How do you grip a surface where greasy side chains sit right beside charges and polar backbone? That is the problem posed by this site on an HNH endonuclease signature motif containing protein from Actinomycetes. The target's W8, W20, M54 and W77 offer nonpolar surface, while its D5, R55 and D57 need water or a suitable partner.

Target sequence: MTASDRFWSKVAGDSVEQCWLWQAATNNFGYGRFSVPGRASGYVMAHRWAYEQMRADIPVQLVLDHLCQNPTCVNPWHLEPVSRRVNALRGRLWESEKTHCAQGHPYDNTNTRRTKRGHRACRTCTTEGVRRWRARQALLAP

Starting 91-residue minibinder: SMIITIFVYVDGELVKKHREIFRSPEEYLLFVLELMAEVFEELGNEKLSEKMKEMYEALKNGKKSIKEGWKLVLNAAGRNGVKLRFIRERN

Modelled complex:
Amino acid sequence: MTASDRFWSKVAGDSVEQCWLWQAATNNFGYGRFSVPGRASGYVMAHRWAYEQMRADIPVQLVLDHLCQNPTCVNPWHLEPVSRRVNALRGRLWESEKTHCAQGHPYDNTNTRRTKRGHRACRTCTTEGVRRWRARQALLAP
Amino acid sequence: SMIITIFVYVDGELVKKHREIFRSPEEYLLFVLELMAEVFEELGNEKLSEKMKEMYEALKNGKKSIKEGWKLVLNAAGRNGVKLRFIRERN
Repeated sequence: MTASDRFWSKVAGDSVEQCWLWQAATNNFGYGRFSVPGRASGYVMAHRWAYEQMRADIPVQLVLDHLCQNPTCVNPWHLEPVSRRVNALRGRLWESEKTHCAQGHPYDNTNTRRTKRGHRACRTCTTEGVRRWRARQALLAP
Repeated sequence: SMIITIFVYVDGELVKKHREIFRSPEEYLLFVLELMAEVFEELGNEKLSEKMKEMYEALKNGKKSIKEGWKLVLNAAGRNGVKLRFIRERN
């Protein structure tokens, strides 16, 4: 079984033009790990492997930024080679610019929880929005 | 747009080198499919050459996605000792 065969077997079968989701092992940051022979570590990051197969070699000093903000995505067109400094600055800016969650609830002191990884979580969505969404989906099911 | 140099190796030997300008991911993949059809024809694999041409038309007609096209290219290349490398020019 070739490296390409193994790679595609670990990418979600759903044809979603936007993100190509890795379905196998990940590291602590959510980046996919892809086993390849001949590497000292025994693996490469799945998104780096995909980028080099379909787009271009990545200069050794650069990392890939996920423009879609989904670390399991391996779609090379959602990735941008950037310096580690730029990547870090973008992460801080993106997080700091959010004033509301995806459902429009404010990130204020009473509605904000911190996840184990330090990201903000909307308390209202955790308790109310998910329940309402699930109830609506059950009501719309065939 | 982007300028990409495409290298094709067969069993470790360089057999094709093309420097082209592409305006979209779709245009880029269409060129790669044409190139792979030529490579498989030259290797005597008429069936895979035809599959590349069929995918080319399916992409142009919106019947197949970029993901499906790249899956075909990379799987066919990997199974047949063909390797693609790409070098992008910087602004």

The structures and binding outcomes here are all computed predictions, not measurements. The binder meets the site mainly through its third helix, flanked by its first helix and third strand. Every swap is in the binder, and each candidate is built on and compared with the best design so far, which I call the reference.

Candidate 1 is L74I. This leucine in the third helix rests against target W8, Q53 and M54. According to the structural model, the swap sharply decreases binding, and no reliable bound arrangement emerges. Isoleucine is just as greasy, but it branches closer to the backbone, which probably suits both the helix and this spot less well. L74 stays.

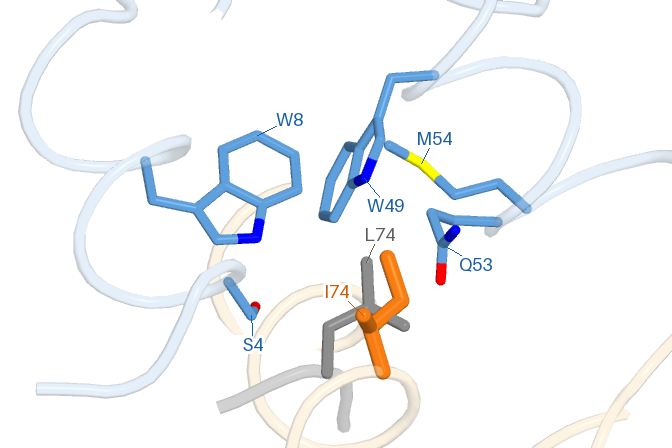
L74I near target W8, Q53 and M54, with the old side chain in gray, the new one in orange and target residues in blue. The close-ups each come from a single predicted structure, whose polar contacts are dashed; the text follows the consensus of the predictions, so the two can differ.

Candidate 2 is Y28K, in the first helix. The tyrosine leans on target W77 and hydrogen bonds to the backbone of target M54. Introducing lysine is predicted to raise binding greatly. K28 gives up the ring contact but bonds to the backbones of both M54 and R55, while binder F86 picks up target A56. A target helix ends here, and the free carbonyls and partial negative charge at such an end likely welcome an ammonium group. This becomes the reference.

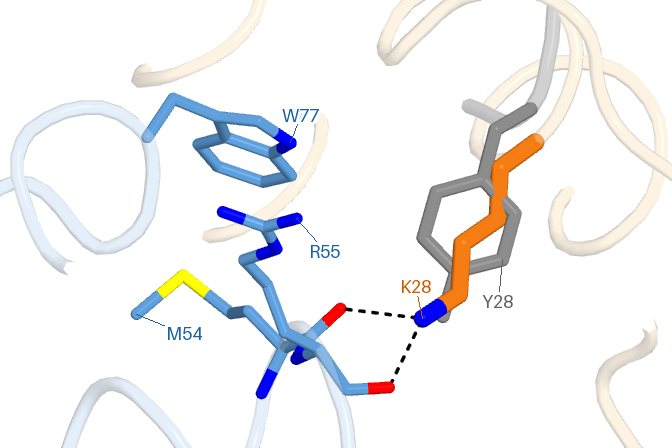
Y28K beside target M54, R55 and W77.

Candidate 3 is K28Q, replacing the lysine that caps target M54 and R55. Against the reference, it is predicted to be much weaker. Glutamine keeps the M54 bond and loses R55, just the backbone bonding that tyrosine offers. A neutral donor seems insufficient, so lysine's charge, reach or both probably matter. K28 stays.

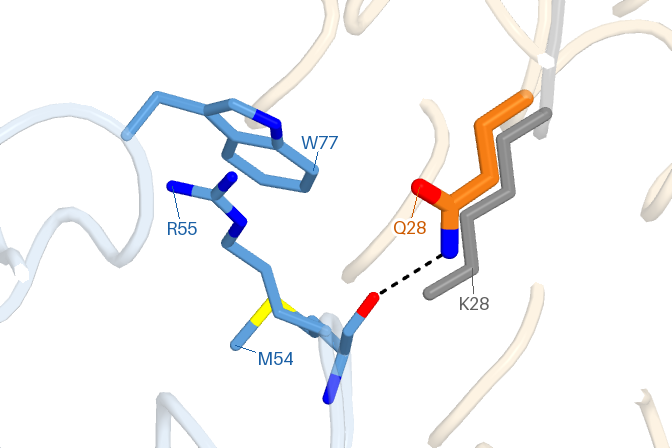
K28Q with target M54, R55 and W77.

Candidate 4 combines I66L and R88E. I66, in the third helix, touches target W77, and R88, in the third strand, only grazes target A56. Predicted affinity improves. L66 has no consistent partner in this model and E88 merely brushes target Y51 and A56, so the contacts explain little. Leucine may suit the helix better, or glutamate may relieve repulsion from target R55, which lies near R88 in the starting model. Neither is tested alone, and both carry forward.

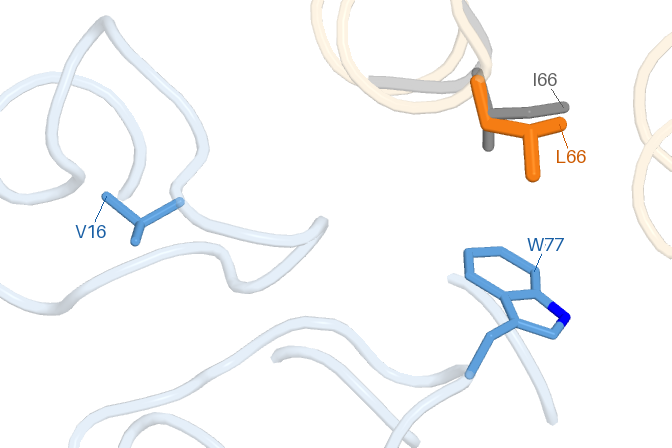
I66L near target V16 and W77.

Candidate 5 pairs R19Y with N75T. R19, in the second strand, has no regular target partner, while N75, in the third helix, hydrogen bonds to target S4 through both side chain and backbone. The binder's modelled hold is weaker. Y19 stays clear of the target and T75 keeps the S4 bonds. Binder E88 gains a salt bridge to target R55, but binder L74 loses target W8. This comparison cannot separate the swaps, and neither is kept.

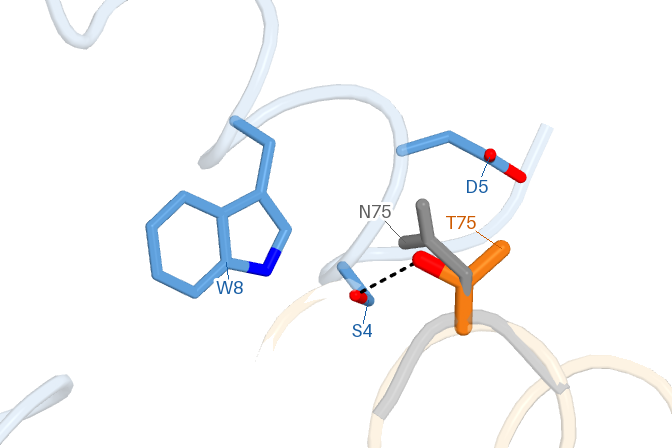
N75T beside target S4, D5 and W8.

Candidate 6 is N75T alone, again replacing the asparagine bonded to target S4. It is predicted to bind less tightly than the reference, so this swap can account for the previous result. The S4 bonds survive, yet L74 again leaves target W8, and binder K67 trades its backbone bond to target A12 for contact with G13. My inference is that branched threonine shifts how the helix sits. N75 stays.

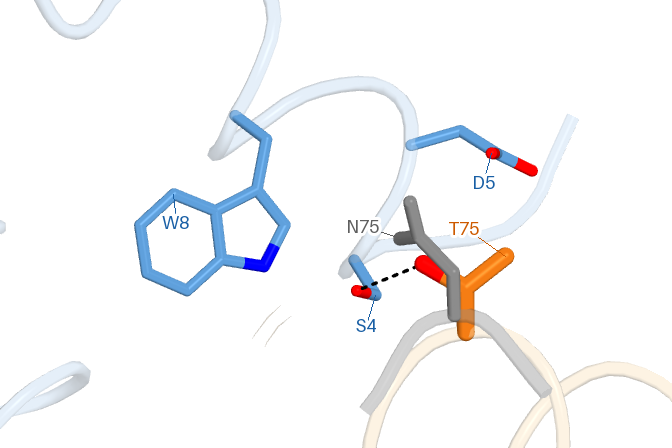
N75T with target S4, D5 and W8.

Candidate 7 combines K28E and K67N. K28 caps target M54 and R55. K67, in the third helix, lies across target W8 and W20 and bonds to the backbone of target A12 and G13. The model has binding falling steeply, with no trustworthy placement of the binder. A carboxylate facing carbonyls should be unfavorable, and asparagine offers the tryptophans little nonpolar surface, but either could be responsible. Both lysines stay.

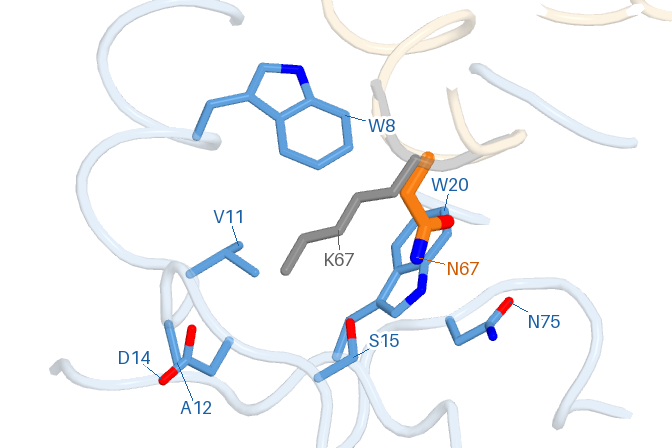
K67N, laid onto the earlier design's pose, near target W8, A12, D14 and W20.

Candidate 8 makes R85Q and F86Q in the third strand. R85 forms a salt bridge with target D57. F86 covers target Q53 through A56 and pairs backbone to backbone with D57. Introducing both is expected to leave binding about intact. Q85 hydrogen bonds to D57, while Q86 keeps the backbone pairing, touches R55 and A56, and bonds to the Q53 backbone. Polar contacts may be making up for lost packing. L74 loses target W8 here too, so that loss alone need not be costly. The reference stands.

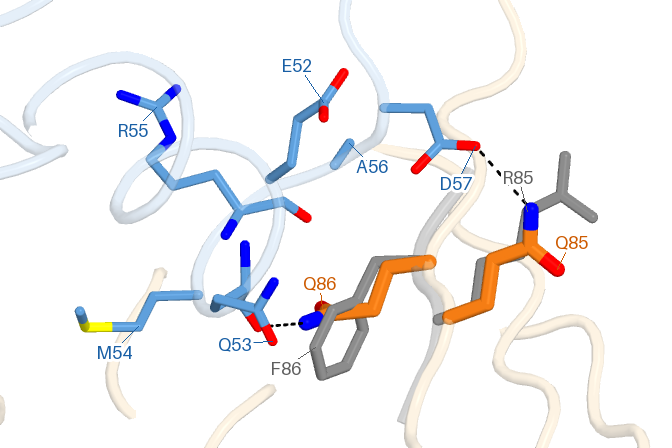
F86Q and R85Q along target E52 through D57.

Candidate 9 brings E38K, L59F and G78H. E38 in the first helix and L59 in the second have no lasting target contacts, and G78 in the third just skims target T2. Versus the reference, the prediction is stronger binding. K38 and F59 remain off the interface, whereas H78 nestles against target T2, S4 and W49 and hydrogen bonds to target Q53. Filling space that glycine leaves empty is a plausible reason, though the other swaps could contribute through the fold. All three enter the reference.

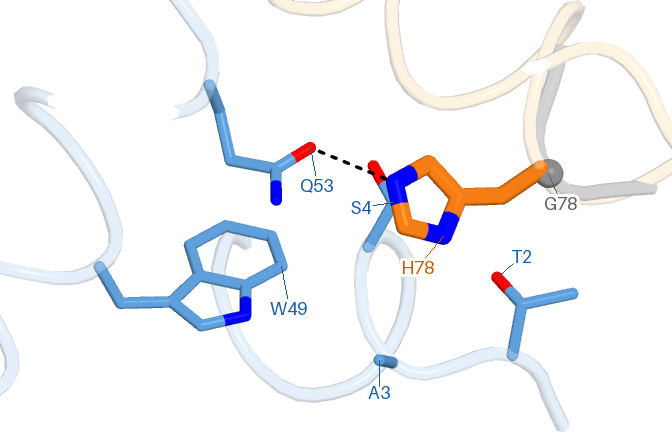
G78H among target T2, S4, W49 and Q53.

Candidate 10 is R85Q by itself, changing the arginine paired with target D57. Predicted affinity is essentially unaltered. Glutamine supplies a neutral hydrogen bond, and binder I87 now touches D57 too. The salt bridge apparently adds little over this, as is common where water competes for the charges. R85 is retained.

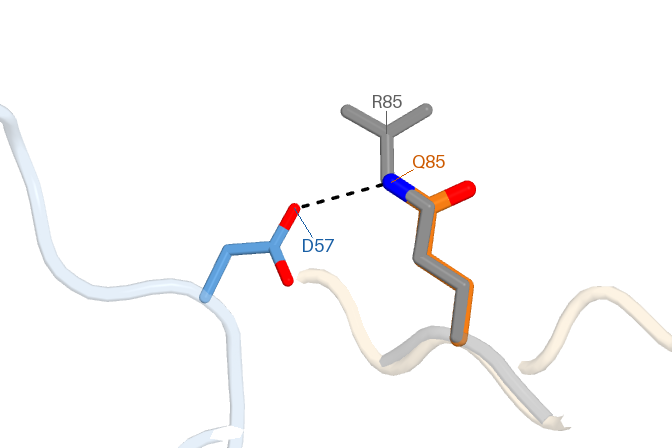
R85Q next to target D57.

Candidate 11 is F86H, replacing the ring that covers target Q53 through A56. The binder's computed hold is about unchanged. Histidine still lies on M54, R55 and A56, preserves the backbone pairing with target D57, and hydrogen bonds to the Q53 backbone. As with glutamine, a polar bond to Q53 seems able to stand in for packing against it. F86 remains.

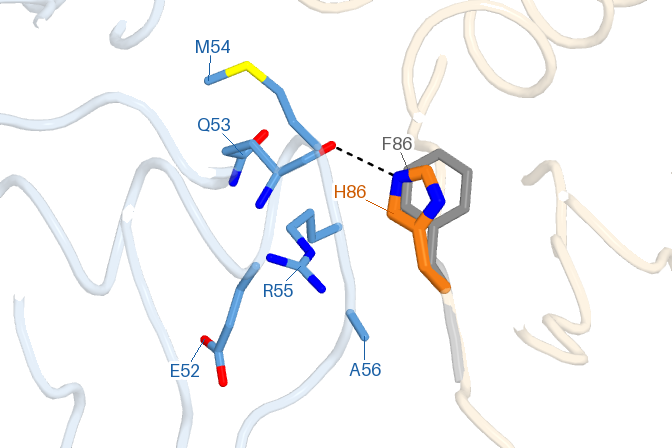
F86H against target E52 through A56.

Candidate 12 is W70F. This third-helix tryptophan sits against target M54 and W77. The variant is predicted to bind far less tightly than the reference. Phenylalanine touches the same residues, but along the helix K67 loses its bond to target A12, L74 loses target W8, and N75 loses its backbone bond to target S4. The larger indole probably props the helix in a position that serves its neighbors. W70 stays.

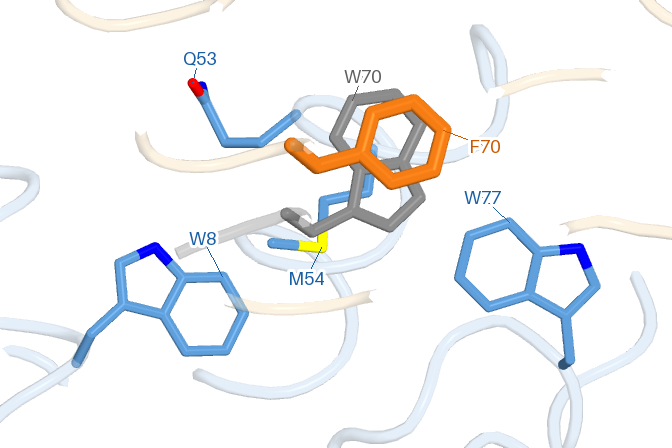
W70F with target W8, Q53, M54 and W77.

Candidate 13 combines N75H and R79Y in the third helix. N75 bonds to target S4, and R79 touches target T2 and forms a salt bridge with target D5. According to the model, binding drops substantially. Both new residues hydrogen bond to D5, and Y79 lies against T2 and D5, but the S4 bonds and the salt bridge are gone, as is the bond from binder H78 to target Q53. Two rings may disrupt this polar network, though their separate effects are unknown. Both are dropped.

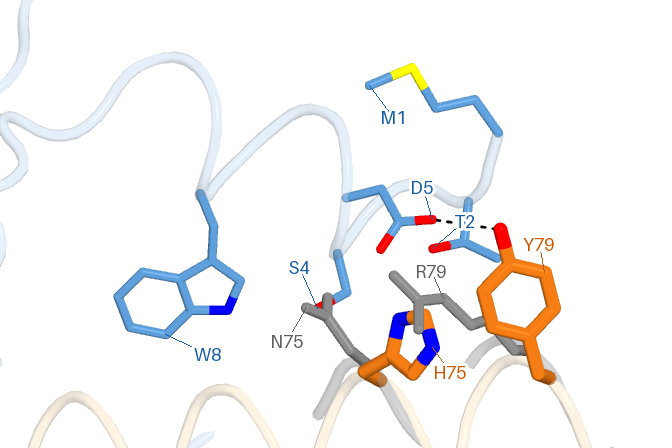
R79Y and N75H near target T2, S4, D5 and W8.

Candidate 14 is K67V, replacing the lysine that spans target W8 and W20 and bonds to the A12 and G13 backbone. Introducing valine should, by the prediction, leave binding roughly intact. V67 still touches both tryptophans, also meets target G13 and D14, and forms a backbone-to-backbone bond with D14. Nonpolar contact and some link to this loop seem to matter more than charge. The reference keeps K67.

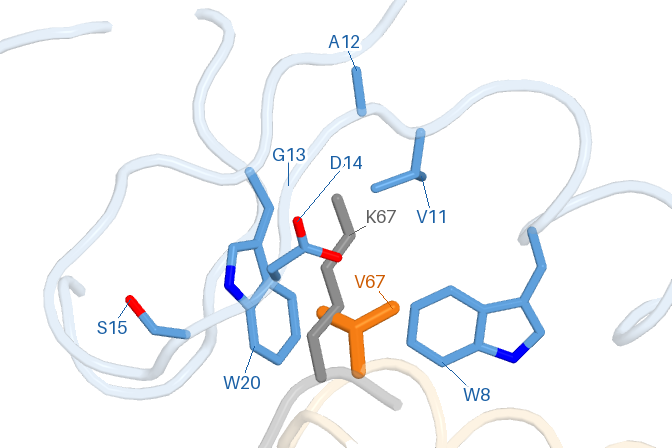
K67V beside target W8, W20 and the V11 to S15 loop.

Candidate 15 is F86L, again changing the ring over target Q53 through A56. Compared with the reference, modelled binding is weaker. Leucine retains M54, R55, A56 and the D57 backbone pairing but loses Q53, and binder K28 now sits near the like charge of target R55. Phenylalanine, glutamine and histidine each engage Q53 somehow, which may be what leucine lacks. F86 stays.

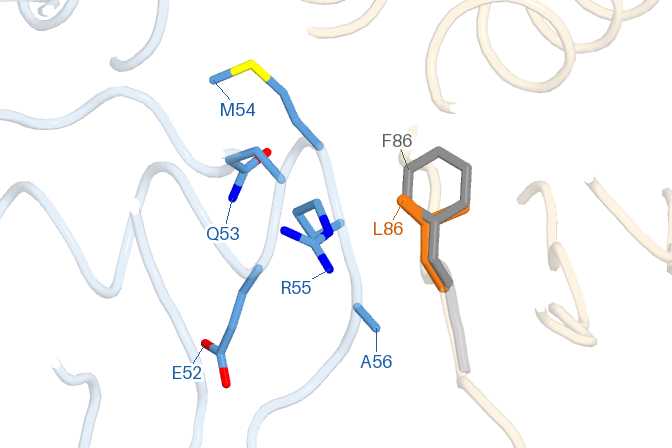
F86L against target E52 through A56.

Candidate 16 is R85K, at the salt bridge to target D57. Computed affinity stays in the same range. Lysine keeps the bridge and also rests against D57. Together with the glutamine result, this suggests the position accepts various long hydrogen bond donors. The reference is unchanged.

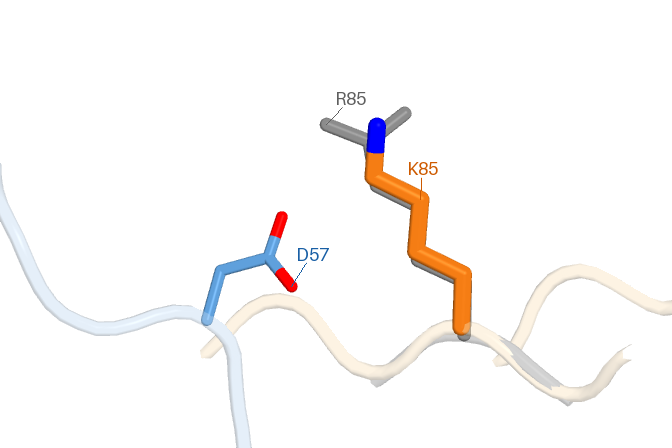
R85K next to target D57.

Candidate 17 makes K67R, H78Y and F86V. K67 engages target W8, W20, A12 and G13; H78 meets target T2, S4, W49 and Q53; and F86 covers target Q53 through A56. The predicted hold is far weaker, and the complex cannot be modelled with confidence. Tyrosine may be too large for histidine's niche, and valine too short to reach Q53, but no single swap can be blamed. None is kept.

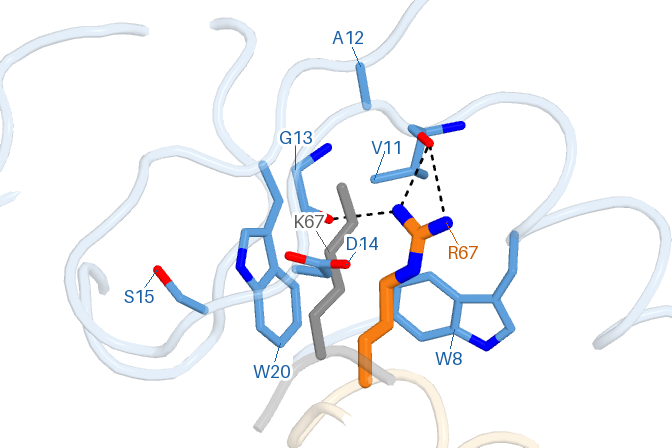
K67R near target W8, W20 and the V11 to S15 loop.

Candidate 18 combines K71R, L74A and F86L. K71, in the third helix, rests on target W8, L74 on target W8, Q53 and M54, and F86 on target Q53 through A56. This variant is expected to bind much less tightly, with no dependable bound structure. F86L is already unfavorable alone, and alanine likely leaves a gap where L74 sits, while the effect of K71R is unknown. The reference stands.

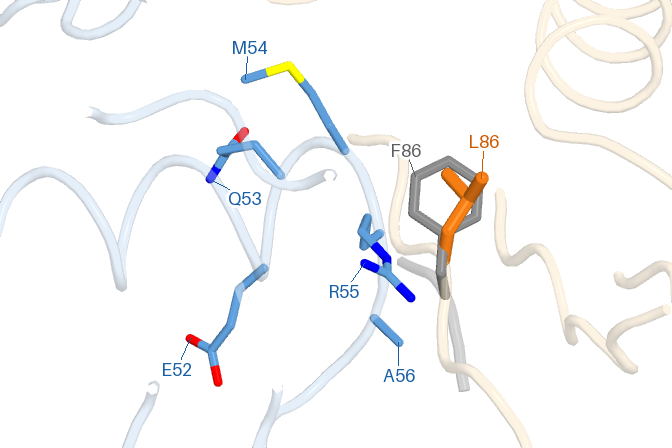
F86L, laid onto the earlier design's pose, beside target E52 through A56.

The best design overall is candidate 9, carrying Y28K, E38K, L59F, I66L, G78H and R88E. It is predicted to bind far better than the start, with a confidently modelled interface in which L66 does touch target W77.

Final sequence: SMIITIFVYVDGELVKKHREIFRSPEEKLLFVLELMAKVFEELGNEKLSEKMKEMYEAFKNGKKSLKEGWKLVLNAAHRNGVKLRFIEERN

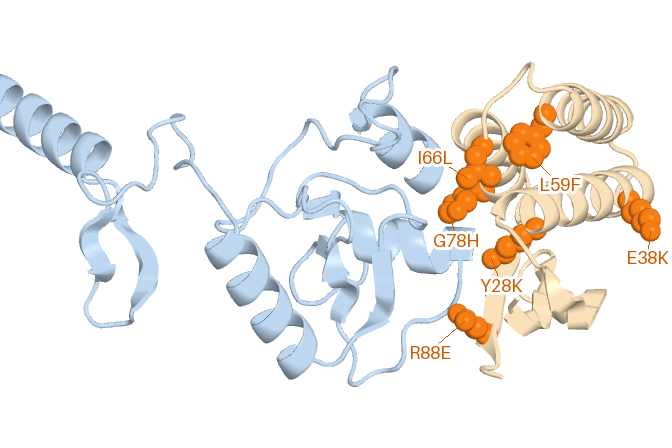
The whole final complex, with the target in pale blue, the binder in pale orange and side chains that differ from the start as orange spheres.

So what does this target want? The predictions favor a well-seated helix with tryptophan at binder position 70 against target M54 and W77, and leucine at 74 against target W8, Q53 and M54. They favor lysine at 28 to cap the target's M54 and R55 backbone, and asparagine at 75 for target S4. Histidine at 78 and arginine at 79 complete the contacts around target T2, D5 and W49, although their individual worth is untested.

There is more freedom elsewhere. Binder position 67 takes lysine or valine against target W8 and W20, position 85 takes arginine, lysine or glutamine toward target D57, and position 86 takes a side chain that reaches target Q53 while its backbone pairs with D57. The predictions argue against neutral replacements for K28, a smaller ring at 70, leucine at 86, and branching next to the backbone at 74 or 75, however conservative some of those swaps look on paper.